Student: How can a small protein grip a site that combines the polar backbone of a strand with greasy side chains beside it? The target is FabZ, a 3-hydroxyacyl-[acyl-carrier-protein] dehydratase from a Deltaproteobacteria bacterium.

Its sequence is: MSSAALRGAVNRFPRLPHGAPFLLLDQVLEIEERRGAFLKLVSAADPCVGRDGLLPAAFVLEALAQAGGALVAAQHGKLPATGYLAAVDEFRVHGEVRVGDALRVEVEVVRVFASAVLLRGRALVDGTLRAEGRFTLALPR

The starting minibinder, 73 residues long, is: GVRVEIDPDPEFPRIELTVTRDGRVFTATLNWDVATNIAKITDAEPVPESTELILRLLLILERFFPRRRREPQ

Backbone model:
């Protein structure tokens, strides 16, 4: 496969906003010391949703990351405005997320470091696991 | 510019994404263990741009290795 053909294929996927993702989560469901749950309503108006009506798994991971940021911010009284994904240790996709789904986004703190936090997350529709992961958020100063 | 390198190993595919922007180079790598269905993404120098690279790597993976959507139920 040529480099030009490969670059063309990559550029046909849904594009991220230049330099900054937007907020994906619609509602806080639960926040505890080490755990939180959030809601994302997947709608046709969602710019992350493809023409096939699917929310790409990449944006499921982004929703998990944003939930992790919100959970951490709640513990420290700071807004989750500037954290970023530094690594993904494990990510599994178990099923599709579609327009019309109410996605339950659950996150849990596994370990806190000086400038980062290791999180575990699950994304569910009607109690059925659609994706799960373990990932690291870098925390800006 | 954008450069994508793919090793299509049947057991341990690897995707490396390199983005050059404003004279800066950003690189991240996805390794997929097909047997366990685990994707792992690492970045040698995590920066705010790492989120974009990680998300793009997952989009590339779904585009080039679409195995789960075709199984009958």
């Amino acid at each position: 496969m040529s480099s030009a053909a490969l670059r063309g294929a990559v550029n046909r996927f849904p594009r991220l906003p230049h330099g900054a993702p937007f907020l994906l989560l619609d509602q806080v469901l639960e926040i505890e010391e080490r755990r939180g749950a959030f809601l994302k309503l997947v709608s046709a108006a969602d710019p992350c949703v493809g023409r096939d009506g699917l929310l790409p798994a990449a944006f499921v991971l982004e929703a998990l990351a944003q939930a992790g940021g919100a959970l951490v911010a709640a513990q420290h009284g700071k807004l989750p405005a500037t954290g970023y994904l530094a690594a993904v240790d494990e990510f599994r996709v178990h099923g599709e997320v579609r327009v019309g789904d109410a996605l339950r986004v659950e996150v849990e703190v596994v370990r806190v470091f000086a400038s980062a936090v290791l999180l575990r997350g699950r994304a569910l529709v009607d109690g059925t696991l659609r994706a799960e992961g373990r990932f690291t958020l870098a925390l800006p100063r | 510019g954008v450069r994508v390198e793919i090793d299509p190993d049947p057991e341990f595919p690897r995707i490396e994404l390199t983005v050059t922007r404003d004279g800066r180079v950003f690189t991240a790598t996805l390794n997929w263990d097909v047997a366990t269905n685990i994707a792992k993404i690492t970045d040698a120098e995590p920066v705010p741009e790492s989120t974009e690279l990680i998300l793009r790597l997952l989009l590339i993976l779904e585009r080039f290795f679409p195995r789960r959507r075709r199984e009958p139920q």

Tutor: The binder pairs a strand with the target's, hydrogen-bonding its A39 and I41 backbones to target F91 and V88. Alongside, a binder helix lays I54, L55, L58 and L59 against a largely nonpolar surface. All structures and outcomes here are computed, from an assessment of the predicted interface, rather than measured.

Student: What does N to V at binder position 37 do in the first round?

Tutor: Predicted affinity falls sharply. N37, on the pairing strand, hydrogen-bonds to the backbone of target V93. Valine's side chain cannot, and it only grazes the target. The binder shifts and loses its bond to target Y84 too, suggesting that the amide helps anchor it.

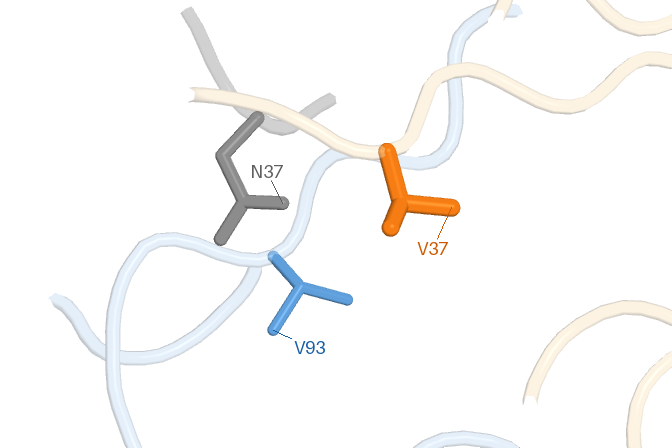
N to V at 37 near target V93, with the old binder overlaid on the new pose, the old side chain gray, the new orange and target residues blue. Dashes in these pictures mark polar contacts in a single prediction; the discussion ignores those that don't recur across predictions.

Student: What about T to Q at 36, P to W at 46 and F to Y at 64?

Tutor: The calculation strongly disfavors them. Loop position 36 loses its backbone hydrogen bond to target R92. W46 reaches additional target residues, A116, T136 and A138, while Y64 keeps phenylalanine's contacts. The added packing does not rescue the set, and no single substitution can be blamed.

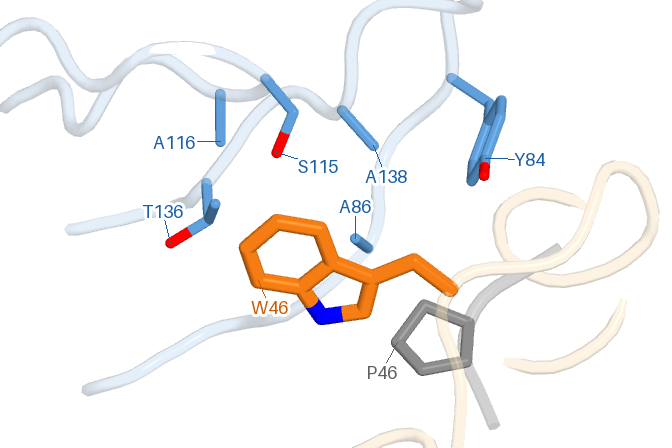
P to W at 46, with target Y84, A86, A116, T136 and A138.

Student: And P to E at 46 alone?

Tutor: Computed binding goes far down. This loop residue keeps its backbone bond to target Y84 but stops packing against target A86. Proline's ring may supply both a snug contact and a useful loop shape.

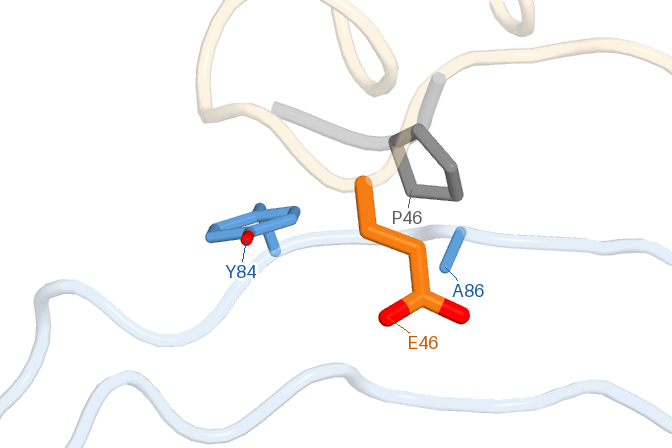
P to E at 46, beside target Y84 and A86.

Student: How does R to K at 63 fare?

Tutor: Predicted affinity is about level, so the start remains the best design so far. Lysine loses this helix position's contact with target F13 and the binder shifts, apparently at little cost.

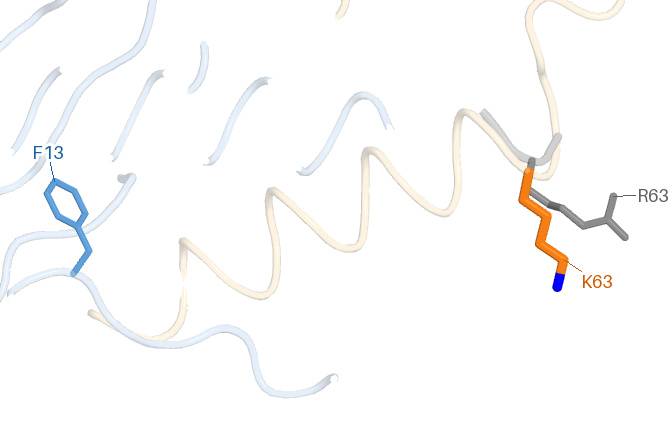
R to K at 63, near target F13.

Student: What happens with L to V at 59?

Tutor: The variant is predicted to bind much more weakly. From the helix, leucine reaches target F13, P56 and A58, whereas valine only brushes A58. It is probably too short to fill that space.

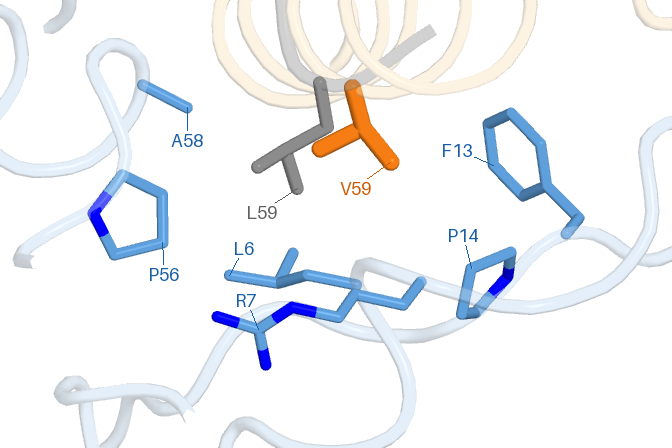
L to V at 59, with target F13, P56 and A58.

Student: And S to N at 50?

Tutor: It is predicted to diminish binding greatly. Serine, early in the helix, hardly meets target Y84 and L85, while asparagine gains a hydrogen bond to the backbone of target A86. The contacts do not explain the loss.

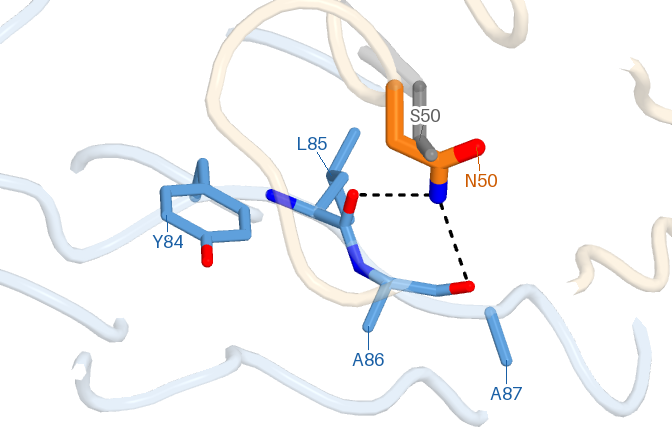
S to N at 50, beside target Y84 through A87.

Student: What of E to D at 62 with E to P at 71?

Tutor: Predicted affinity rises, and both substitutions carry forward. The contacts leave the reason unclear: binder position 62 skims target A57 before and after, and loop position 71 has no lasting contact in either design. Binder R63 also leaves target F13.

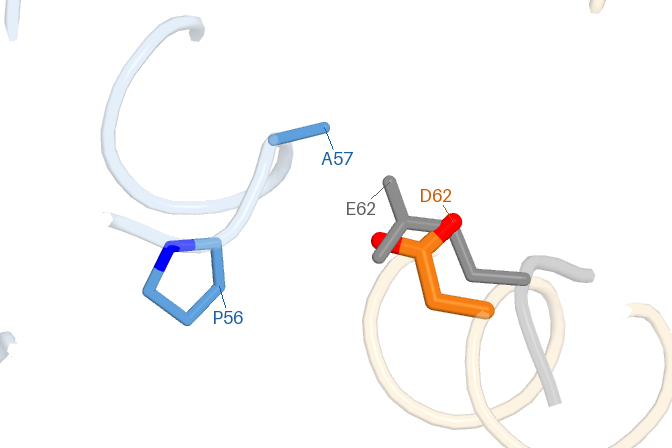
E to D at 62, near target P56 and A57.

Student: On that background, what about P to W at 8, P to V at 48 and L to K at 55?

Tutor: Computed binding drops steeply, and the binder cannot be placed reliably. Previously, P8 had no steady contact, P48 rested on target Y84, and L55 met target L16, A58 and E62. Burying lysine's charge could be costly even near a glutamate, but this round does not isolate it.

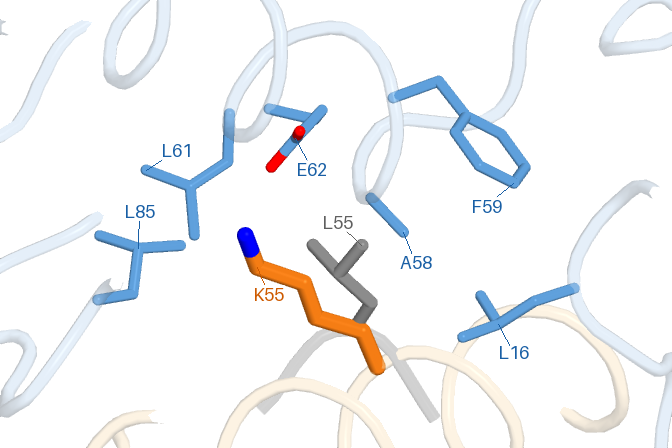
L to K at 55, overlaid on the earlier pose, with target L16, A58 and E62.

Student: And I to L at 54 with R to I at 68?

Tutor: The pair is heavily disfavored by the calculation, leaving no trustworthy bound structure. I54 had fitted against target L85, A86 and V88, while loop residue R68 was marginal. Leucine's different branching may fit poorly, though either substitution could be responsible.

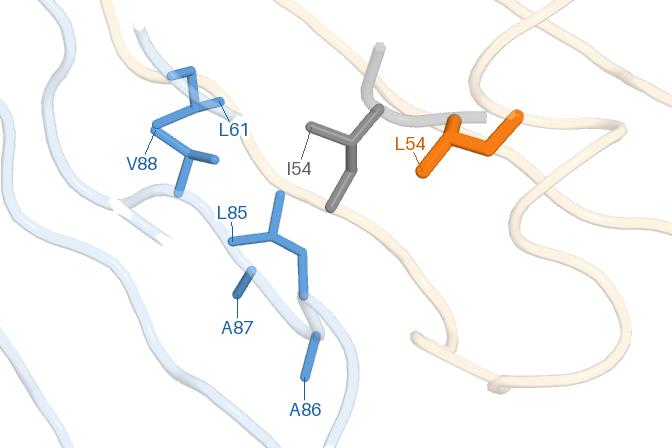
I to L at 54, overlaid on the earlier pose, with target L85, A86 and V88.

Student: What about P to K at 46 with L to R at 59?

Tutor: Predicted affinity plunges, and the binder's placement is again uncertain. P46 had lain against target A86, and L59 against target P56 and A58. Long, charged side chains plausibly suit neither nonpolar spot.

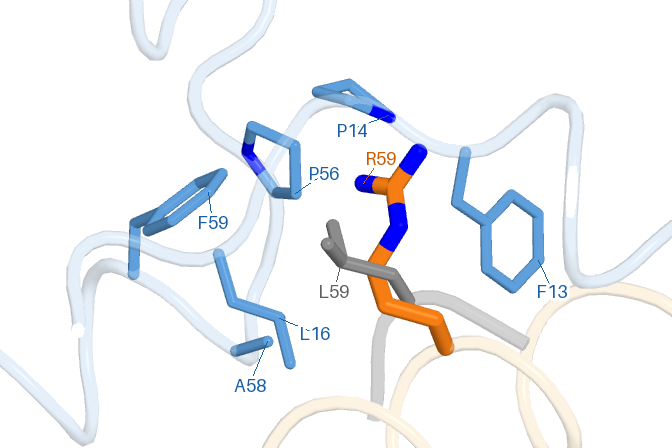
L to R at 59, with target F13, P56 and A58.

Student: How about I to T at 6, L to F at 55 and F to Y at 64?

Tutor: This design is predicted to bind far more weakly, with no dependable pose. I6 and F64 had been near target L6, and L55 sat against target L16, A58 and E62. A ring at 55 might crowd the interface, although its effect cannot be separated here.

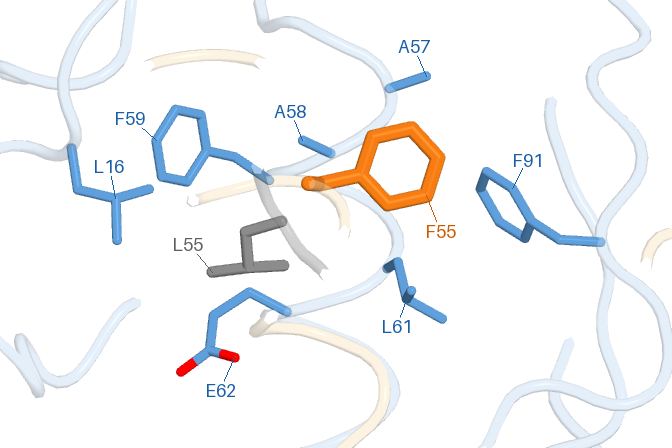
L to F at 55, overlaid on the earlier pose, with target L16, A58 and E62.

Student: What does D to P at 43 do?

Tutor: It is predicted to boost binding and joins the best design so far. Aspartate at this strand position made no stable contact, whereas proline nestles against target A86. Its nonpolar ring probably suits alanine's methyl group and may also stiffen the backbone.

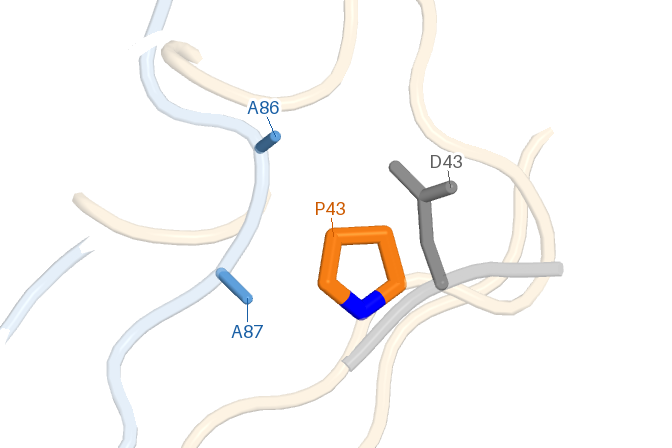
D to P at 43, beside target A86 and A87.

Student: And L to Y at 55 with R to V at 56?

Tutor: Computed binding goes down substantially. Leucine touched target A58 and E62; tyrosine meets target F13, L61, E62 and L85 and hydrogen-bonds to E62. Position 56 goes from no steady contact to grazing target V10. Every replacement of L55 has accompanied a large predicted loss, hinting that leucine fits best, but none came alone.

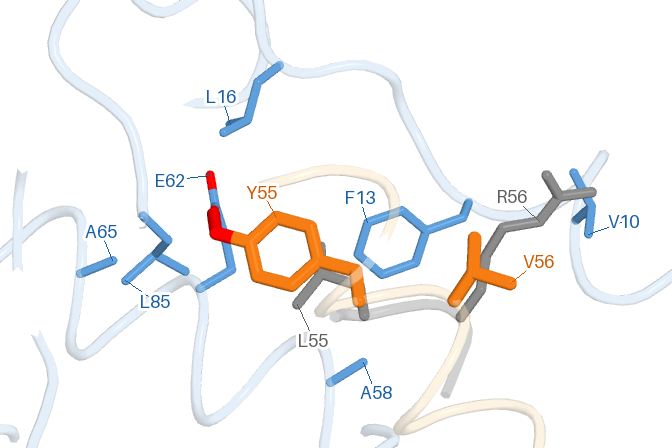
L to Y at 55 and R to V at 56, with target V10, F13, E62 and L85.

Student: What about L to I at 58, F to E at 64 and R to F at 68?

Tutor: The calculation favors this set, and all three are kept. I58 retains leucine's contacts with target A58, L61 and F91 and adds A57. R68 lay against target V93, and F68 covers F91 as well. Position 64 has no steady contact either way. Broader nonpolar packing may explain the gain, but the credit cannot be divided.

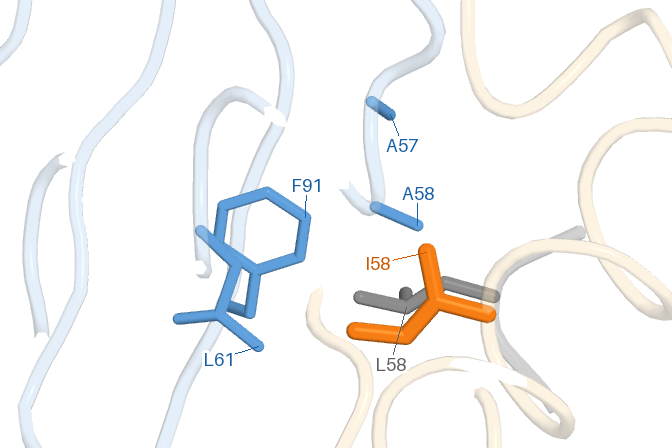
L to I at 58, with target A57, A58, L61 and F91.

Student: And I to D at 38, V to F at 47 and R to Y at 63?

Tutor: Predicted affinity falls. Like isoleucine, D38 lies against target E90 and R92, and it adds a salt bridge to R92 and a hydrogen bond to the F91 backbone. Positions 47 and 63 stay peripheral. However, binder T36 loses its bond to target R92 and I58 leaves target L61, which may outweigh the new polar contacts.

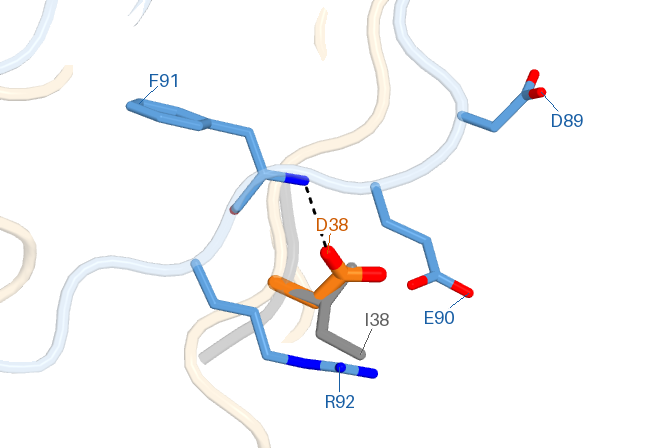
I to D at 38, beside target D89 through R92.

Student: What does V to W at 47 do?

Tutor: Computed binding is essentially unchanged, so valine stays. Both side chains merely skim target Y84 from the loop, although with tryptophan, binder P46 loses its packing against target A86.

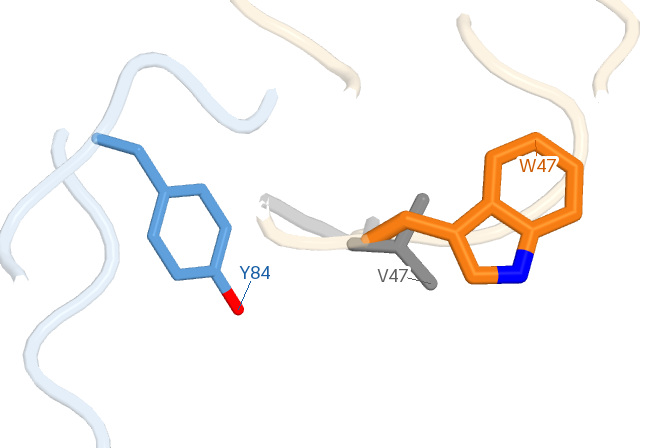
V to W at 47, near target Y84.

Student: Which design is best overall?

Tutor: The one carrying P43, I58, D62, E64, F68 and P71. It is predicted to bind far more tightly than the start, with a confidently modelled interface.

Its sequence is: GVRVEIDPDPEFPRIELTVTRDGRVFTATLNWDVATNIAKITPAEPVPESTELILRLILILDREFPRFRRPPQ

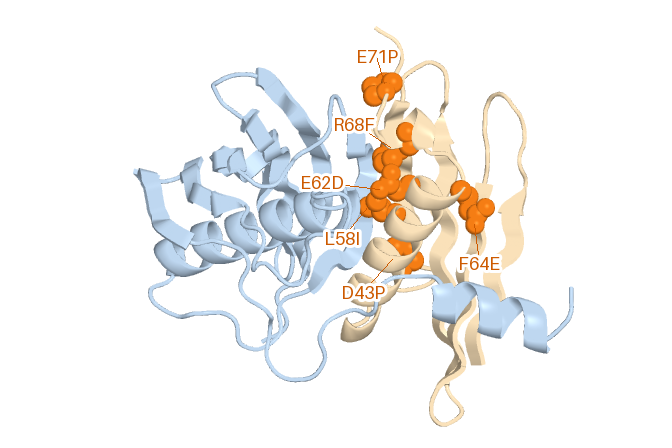
The whole final complex, with the target pale blue, the binder pale orange and side chains that differ from the start as orange spheres.

Student: So what does this target want from a binder?

Tutor: The predictions favor strand pairing backed by closely fitted nonpolar side chains. Binder T36, A39 and I41 provide backbone hydrogen bonds, while the N37 amide and T51 hydroxyl bond to the target backbone. Prolines at 43 and 46 suit target A86. On the helix, the favored design has aliphatic I54, L55, I58 and L59. Beyond it, aromatic F68 covers target F91 and V93, and R69 forms a salt bridge with target E96.

The calculations argue against removing the amide at 37, replacing P46, shortening L59 or putting asparagine at 50. Less certainly, because those substitutions came in groups, they discourage charge at 55 or 59 and aromatic rings at 55. An extra hydrogen bond or salt bridge does not by itself promise higher predicted affinity.